Tuning a nanobody against Cellulomonas FliW

The starting design is a 112-residue nanobody, modelled with its CDR2 loop and neighbouring framework lying against the flagellar assembly factor FliW from Cellulomonas. Every structure and outcome here is computed, not measured.

Target sequence: MNLAPTTVPVAVGGDVLDVPSELHLVAPLPGLPGRTRYVLDALDEAGVLFALRSAGDDEARDVRLFVVSPTLYFPDYHPRTDASVLGDGTDPADVVVLVVVHPGSDDAAPTANLLAPVLVDRARGTAVQCVLDEDWPLRAPVG

Starting nanobody: EVQLVESGGGLVQAGGSLRLSCVASGITIGYHAMAWYRQPPGNERDWVATIFRALTTSADSVKGRFTVSRDNAKNTLYLQMNSLEPEDTATYYCWDKEYNIWGQGTLVTVSS

The two are predicted to dock like this:
Amino acid sequence: MNLAPTTVPVAVGGDVLDVPSELHLVAPLPGLPGRTRYVLDALDEAGVLFALRSAGDDEARDVRLFVVSPTLYFPDYHPRTDASVLGDGTDPADVVVLVVVHPGSDDAAPTANLLAPVLVDRARGTAVQCVLDEDWPLRAPVG
Amino acid sequence: EVQLVESGGGLVQAGGSLRLSCVASGITIGYHAMAWYRQPPGNERDWVATIFRALTTSADSVKGRFTVSRDNAKNTLYLQMNSLEPEDTATYYCWDKEYNIWGQGTLVTVSS
Repeated sequence: MNLAPTTVPVAVGGDVLDVPSELHLVAPLPGLPGRTRYVLDALDEAGVLFALRSAGDDEARDVRLFVVSPTLYFPDYHPRTDASVLGDGTDPADVVVLVVVHPGSDDAAPTANLLAPVLVDRARGTAVQCVLDEDWPLRAPVG
Repeated sequence: EVQLVESGGGLVQAGGSLRLSCVASGITIGYHAMAWYRQPPGNERDWVATIFRALTTSADSVKGRFTVSRDNAKNTLYLQMNSLEPEDTATYYCWDKEYNIWGQGTLVTVSS
């Protein structure tokens, strides 16, 4: 009956962690109001590249973003994150960091938003995009 | 009517290079996540590399040696394989994730 996997593997710091494929955002993403349910769809088998697709009542109005686990492309990216933004009781050990990417085009290199990661509570399947207080680039080249 | 056709396989000595091609028809590949897989003799099909637009990822076993790329004008996906090893011997397939369509494969044999 269910054609989608219940979890997807995400590469984190040399490990692979299972993350629920169905995510509930604690608040809509900026610019995408009214959308809090998303599906994380793996685009590779390394646990690095994903589509993040809204799961609304009308498939024709669904939106699709792209996120990466930053470990591969940004090995020095260790942002200070606050697990409480995901809700009371979130275990910091369950927090997975994903970053929104602009996948580029024929002549434009892809970029990643390191300033405003998407934080995921892998135990509960909740997520939130938050702007960091640290000085990270909004459009880091993905190499 | 979507078709993927691989070519460029053959026999190569260890340390050599090959470039594989996957020509797509019926789709514009610049919009889809596409991948290369390989099936070594007597083994299961293994993921090699993914490309989506300008983003690429690859398996640890080929990282630094293989590069996936795309030419939208030719609607063609490439796999540049350098520093080939006998363990890279396999039939190589391209795959379109969105349509779940595979090519026929092209055989690469790496001799010691």

Residues are numbered sequentially along each chain, not by an antibody scheme. The binder's Tyr37, Trp47, Thr50 and Thr57 meet an acidic target loop that includes Asp44 and Glu45. Its Phe52 and Leu55 rest on a hydrophobic surface formed by the target's Leu43, Leu49, Phe66, Pro103, Pro110 and Val142. The backbones of binder Ala54 and Thr56 hydrogen-bond to target Pro103 and Tyr73, respectively. Binder Asn72 hydrogen-bonds to target Asp106, and Lys97 in CDR3 forms a salt bridge with target Asp41.

Each candidate is built from the parent sequence, meaning the best design so far, and compared with it. All swaps are in the binder.

1. Is the Thr50His/Lys97Ile candidate predicted to retain less affinity than the parent sequence? Yes, far less. In the parent, binder Thr50 hydrogen-bonds to the backbone of target Leu43 and sits against Asp44, while Lys97 pairs with target Asp41. The candidate cannot be placed reliably, so its contacts are unknown. Histidine may be too bulky for the threonine site, and isoleucine cannot form a salt bridge. Either could be responsible, and neither is kept.

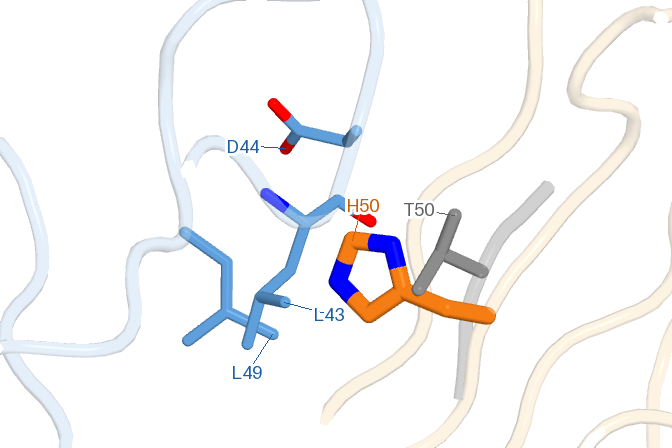
Thr50His near target Leu43, Asp44 and Leu49, with the old side chain gray, the new one orange and target residues blue. Each close-up shows one of several predicted models, with close polar atoms joined by dashes; some don't hold up in repeat predictions, and the text doesn't count them.

2. Suppose Gly30Lys/Thr56Arg were introduced. What would happen to binding? It would likely improve. In CDR1, Gly30 has no lasting contact, whereas Lys30 just grazes target Asp106. Binder Arg56 makes the same backbone hydrogen bond to target Tyr73 that threonine did. These small differences hardly explain the gain, though added positive charge may suit an acidic target. Both swaps enter the parent sequence.

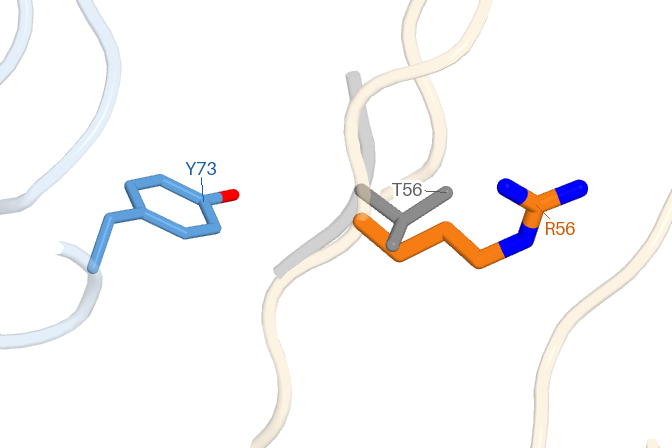
Thr56Arg beside target Tyr73.

3. Following Leu55Val/Thr57Asn, how does predicted binding compare with the parent's? It is much worse. Binder Leu55 reaches target Leu49, Pro103, Pro110 and Val142. The shorter valine gains Phe66 but gives up Pro103 and Val142. Binder Asn57 preserves the hydrogen bond to target Asp44, yet trades threonine's snug fit against Asp44 and Val48 for contact with Leu49. Poorer hydrophobic fit at either position is a plausible cause, and the parent stands.

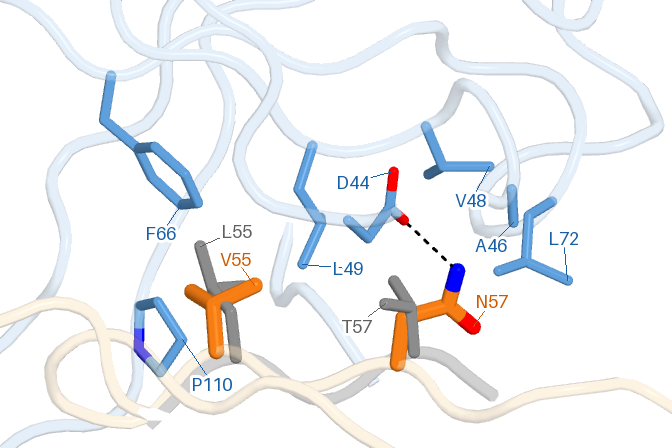
Leu55Val/Thr57Asn among target Asp44, Val48, Leu49, Phe66 and Pro110.

4. Does Thr57Ser/Lys97Tyr leave the binder with less predicted affinity than the parent? Yes, much less. Binder Ser57 still hydrogen-bonds to target Asp44 but, lacking threonine's methyl group, no longer touches Val48. Tyr97 lies against target Asp41, Leu43, Ala51 and Arg64, but the salt bridge to Asp41 becomes a neutral hydrogen bond, and the bond to the Ala42 backbone disappears. Binder Tyr37, Phe52 and Ala54 also lose some packing. The ring's new contacts apparently cannot offset these losses, and both swaps are dropped.

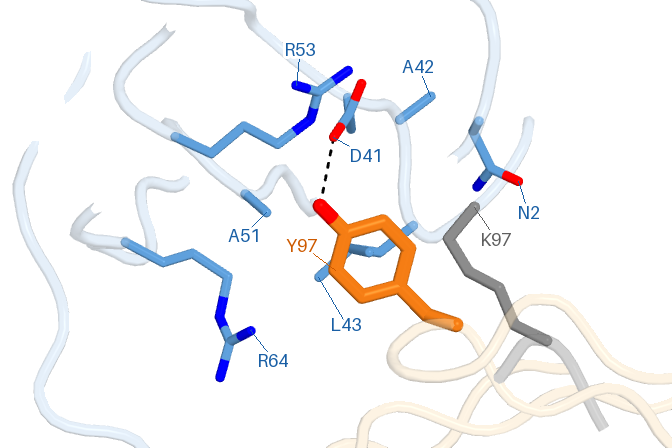
Lys97Tyr with target Asp41, Ala42, Leu43, Ala51 and Arg64.

5. What would Ala33Pro/Phe52Asn do to binding? It would probably change little. Binder Phe52 spans target Leu43, Leu49, Phe66 and Pro103, and asparagine retains only Phe66. However, Pro33 sits firmly against target Leu43, which alanine only brushed, and binder Thr50 also closes in on it. This may compensate for the missing ring, or the ring may matter less than its contacts suggest. The parent sequence is unchanged.

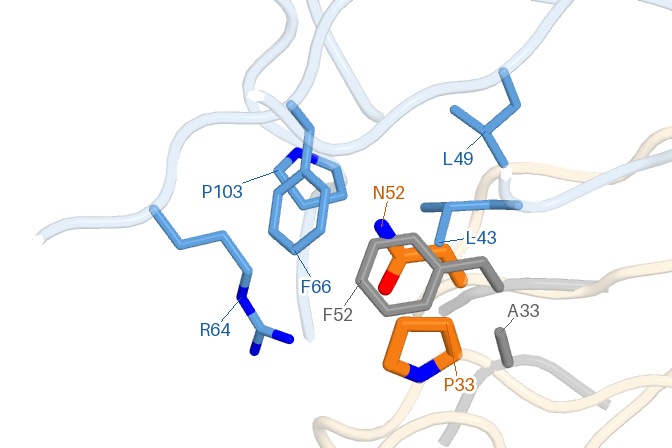
Ala33Pro/Phe52Asn near target Leu43, Leu49, Phe66 and Pro103.

6. With Phe52Tyr/Leu55Val in place, how does the binder compare with the parent? It is predicted to bind far worse. Binder Tyr52 keeps target Leu49 and Phe66 but loses Leu43 and Pro103. Val55 now touches target Leu49, Tyr73 and Val142, letting go of both prolines, and binder Asn72 loses its hydrogen bond to target Asp106. Valine at 55 has now featured in two large declines, which casts suspicion on it, although tyrosine's hydroxyl may also suit this greasy surface poorly. Neither swap is retained.

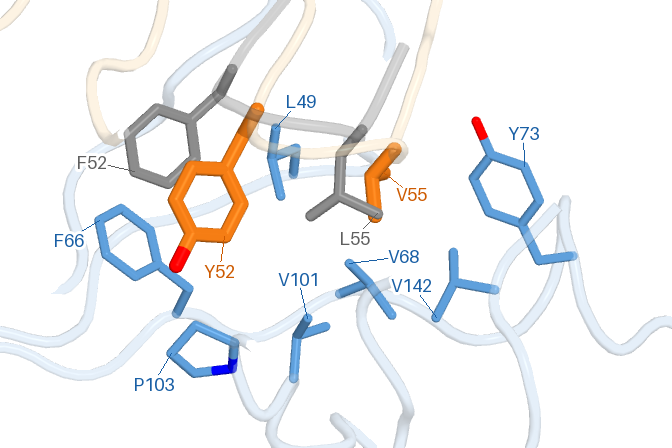
Phe52Tyr/Leu55Val among target Leu49, Phe66, Tyr73, Pro103 and Val142.

7. Is Phe52Leu/Thr57Tyr expected to hold less affinity than the parent sequence? Yes, by a wide margin. Binder Leu52 keeps the ring's contacts except target Leu43. Tyr57 retains the hydrogen bond to target Asp44 and spreads onto Leu49, Leu72 and Tyr73. Nearby, however, binder Thr50 loses its bond to the target Leu43 backbone, Trp47 parts from target Glu45, and Tyr37's hydrogen bond shifts to the Glu45 backbone. The large ring may pry the binder off the acidic loop, so a wider footprint need not be a better one. The parent stays.

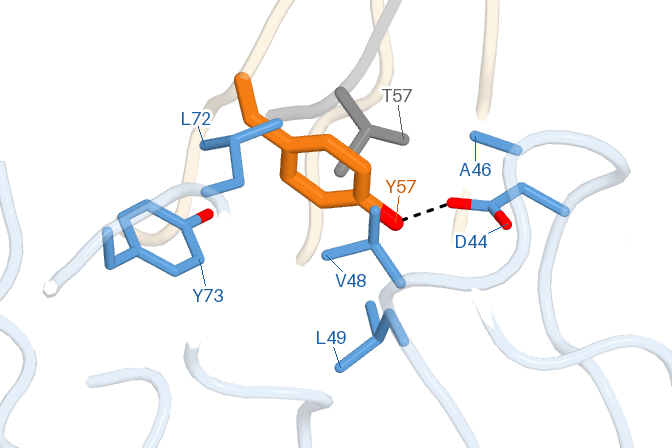
Thr57Tyr with target Asp44, Val48, Leu49, Leu72 and Tyr73.

8. Suppose the binder carried Arg53Gly/Ala54Gln. How would binding respond? It would likely strengthen. Binder Arg53 rests on target Pro103 and Gly104, but brings its positive charge close to target Arg64. Glycine removes that pairing and only skims the surface. Gln54 keeps alanine's backbone bond to target Pro103 and its contacts with Gly104 and Pro110, while also reaching Ser105 and hydrogen-bonding to its backbone. Relieved repulsion and a better grip on this loop could each contribute. Both swaps join the parent sequence.

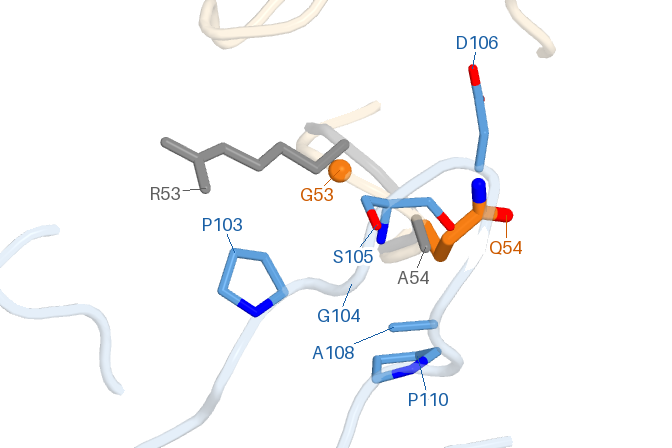
Arg53Gly/Ala54Gln along target Pro103, Gly104, Ser105 and Pro110.

9. After Gly53Arg/Leu55Gly, where does predicted binding stand against the parent? Far below it, and no dependable binding arrangement emerges. The parent's Gly53 only skims the target, while Leu55 nestles among target Leu49, Val101, Pro103, Pro110 and Val142. Glycine has no side chain to fill that space. Restoring arginine may revive the repulsion, but earlier designs docked with it, so losing leucine is the likelier main cause. The candidate is set aside.

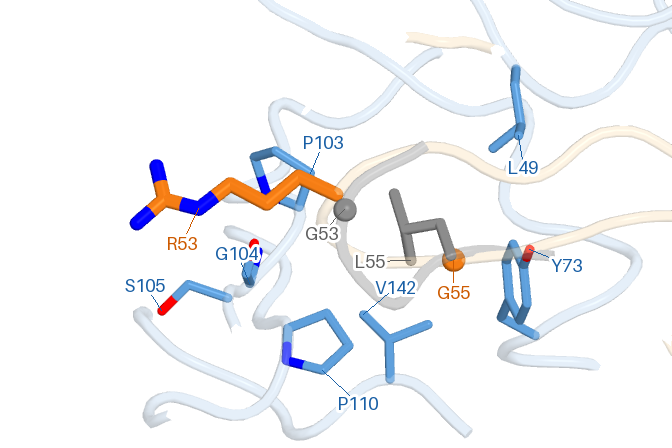
Gly53Arg/Leu55Gly overlaid on the parent's pose, with target Leu49, Pro103, Gly104, Pro110 and Val142.

10. Does the Ala33Met/Thr50Asn candidate keep less predicted affinity than the parent? Yes, far less, and its position on the target is uncertain. In the parent, binder Ala33 and Thr50 both meet target Leu43, one by packing and the other through a hydrogen bond to its backbone. Methionine may crowd the spot, and asparagine, though polar, has a different reach and shape from threonine. Both replacements of Thr50 accompany large losses, but neither is tested alone. The parent is retained.

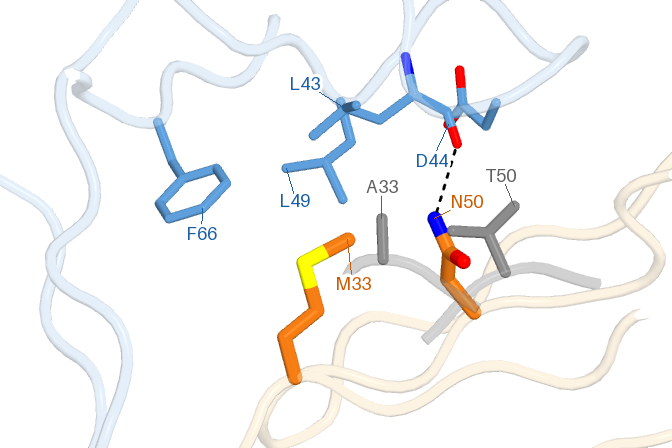
Ala33Met/Thr50Asn near target Leu43, Asp44, Leu49 and Phe66.

11. If Tyr31Asp/Arg56Thr were introduced, what would become of binding? Probably very little would change. Binder position 31 has no persistent target contact as either tyrosine or aspartate. Thr56 makes the same bond to target Tyr73 as arginine, using backbone atoms that both share. This hints that Lys30 mattered more than Arg56 in candidate 2, without proving it. The parent carries on unchanged.

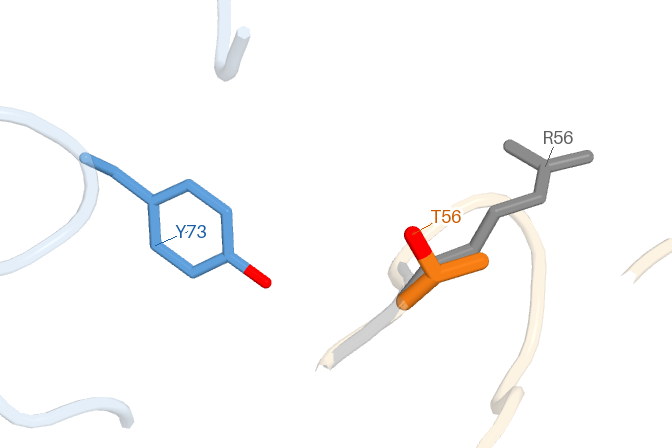
Arg56Thr next to target Tyr73.

12. Following Gln54Lys/Arg56Thr, how does the binder measure up to the parent? Its predicted binding is comparable. Binder Lys54 preserves the backbone bond to target Pro103 and still lies along Gly104, Ser105 and Pro110, while Thr56 keeps the bond to Tyr73. The hydrogen bonds from binder 54 to the target Ser105 backbone and from Lys97 to the target Ala42 backbone are lost, so neither appears essential. The parent keeps Gln54 and Arg56.

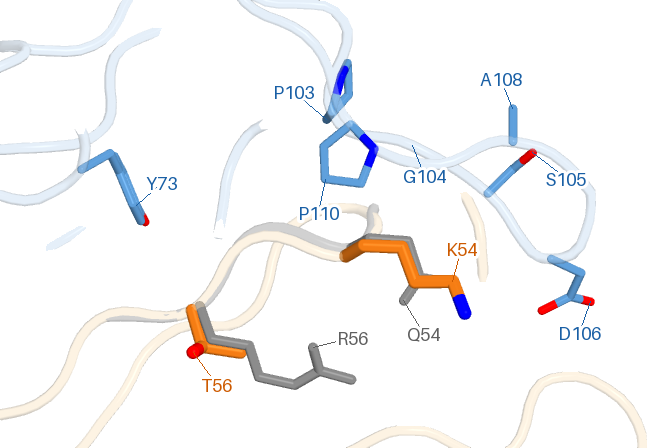
Gln54Lys/Arg56Thr with target Tyr73, Pro103, Gly104, Ser105 and Pro110.

13. Is Tyr31Leu/Leu55Tyr predicted to have less affinity than the parent sequence? Yes, much less, with no trustworthy placement on the target. Binder Tyr31 lies outside the steady interface and has already tolerated aspartate, so suspicion falls on position 55. Tyrosine is probably too large, or too polar at its tip, for the hollow that leucine fills between target Leu49, Pro110 and Val142. Both swaps are discarded.

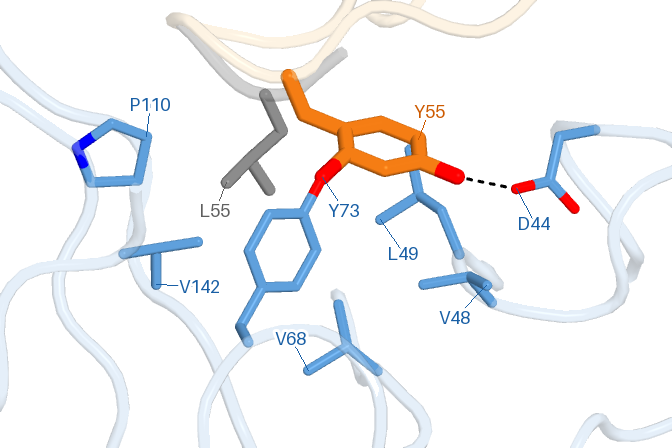
Leu55Tyr among target Leu49, Val68, Tyr73, Pro110 and Val142.

14. Suppose Arg56Thr/Glu98Asp were made. What would happen to binding? It would likely stay about the same. Binder Thr56 again maintains the backbone bond to target Tyr73. In CDR3, Glu98 forms a salt bridge with target Arg64, and the shorter aspartate forms it too. Side-chain length therefore seems flexible here when the charge is preserved. The parent remains in place.

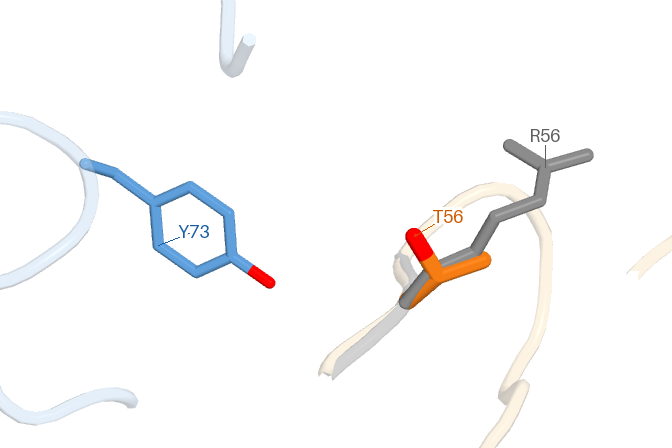
Arg56Thr alongside target Tyr73.

15. With Tyr31Arg/Leu55Thr, how does predicted binding compare with the parent's? It is far worse. Binder Arg31, like tyrosine, makes no lasting target contact. Thr55 gains hydrogen bonding to the backbone of target Pro103, but of leucine's hydrophobic contacts it keeps only Leu49. Polar bonds seem a poor substitute for filling this hollow, and the swaps are not kept.

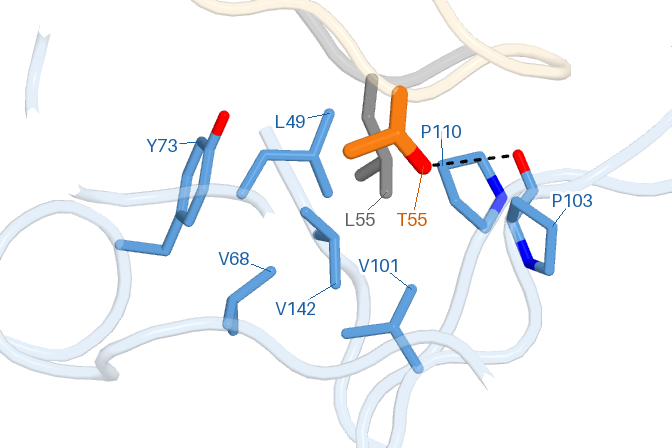
Leu55Thr with target Leu49, Val101, Pro103, Pro110 and Val142.

The best design overall is candidate 8, which carries Gly30Lys/Arg53Gly/Ala54Gln/Thr56Arg relative to the start. It is predicted to bind far better than the starting nanobody, and its interface is modelled with confidence.

Final sequence: EVQLVESGGGLVQAGGSLRLSCVASGITIKYHAMAWYRQPPGNERDWVATIFGQLRTSADSVKGRFTVSRDNAKNTLYLQMNSLEPEDTATYYCWDKEYNIWGQGTLVTVSS

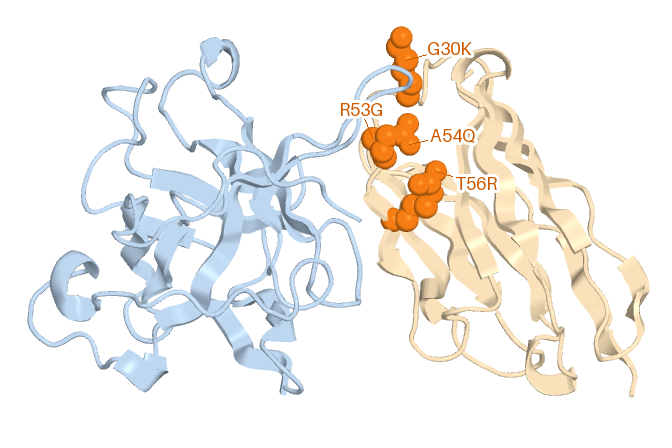
The final complex, with the target pale blue, the binder pale orange and side chains that differ from the start as orange spheres.

What does this target want from a binder? Because the swaps come in pairs, preferences at single positions are inferences. Most consistently, the predictions favor leucine at binder 55, filling the hollow lined by target Leu49, Val101, Pro103, Pro110 and Val142. Every candidate with a smaller, more polar or aromatic residue there fares far worse.

Along the target's stretch from Asp41 to Val48, the predictions favor compact threonines at binder 50 and 57, offering both a hydroxyl and close packing, and a positive lysine at 97 opposite Asp41. Framework Tyr37 and Trp47 also lie against this stretch, and Asn72 meets target Asp106, though none of the three is varied. Near target Arg64, either acidic side chain serves at binder 98, and glycine at 53 is favored alongside a long polar residue at 54, glutamine or lysine, that follows the Pro103 loop. Lys30 is worth keeping near target Asp106.

Binder positions 31 and 56 appear permissive, and Phe52 can give way to asparagine when Pro33 accompanies it. The predictions argue against bulk at 33, 50 and 57, a positive charge facing target Arg64, and trading the Asp41 salt bridge or Leu55's fit for new contacts elsewhere.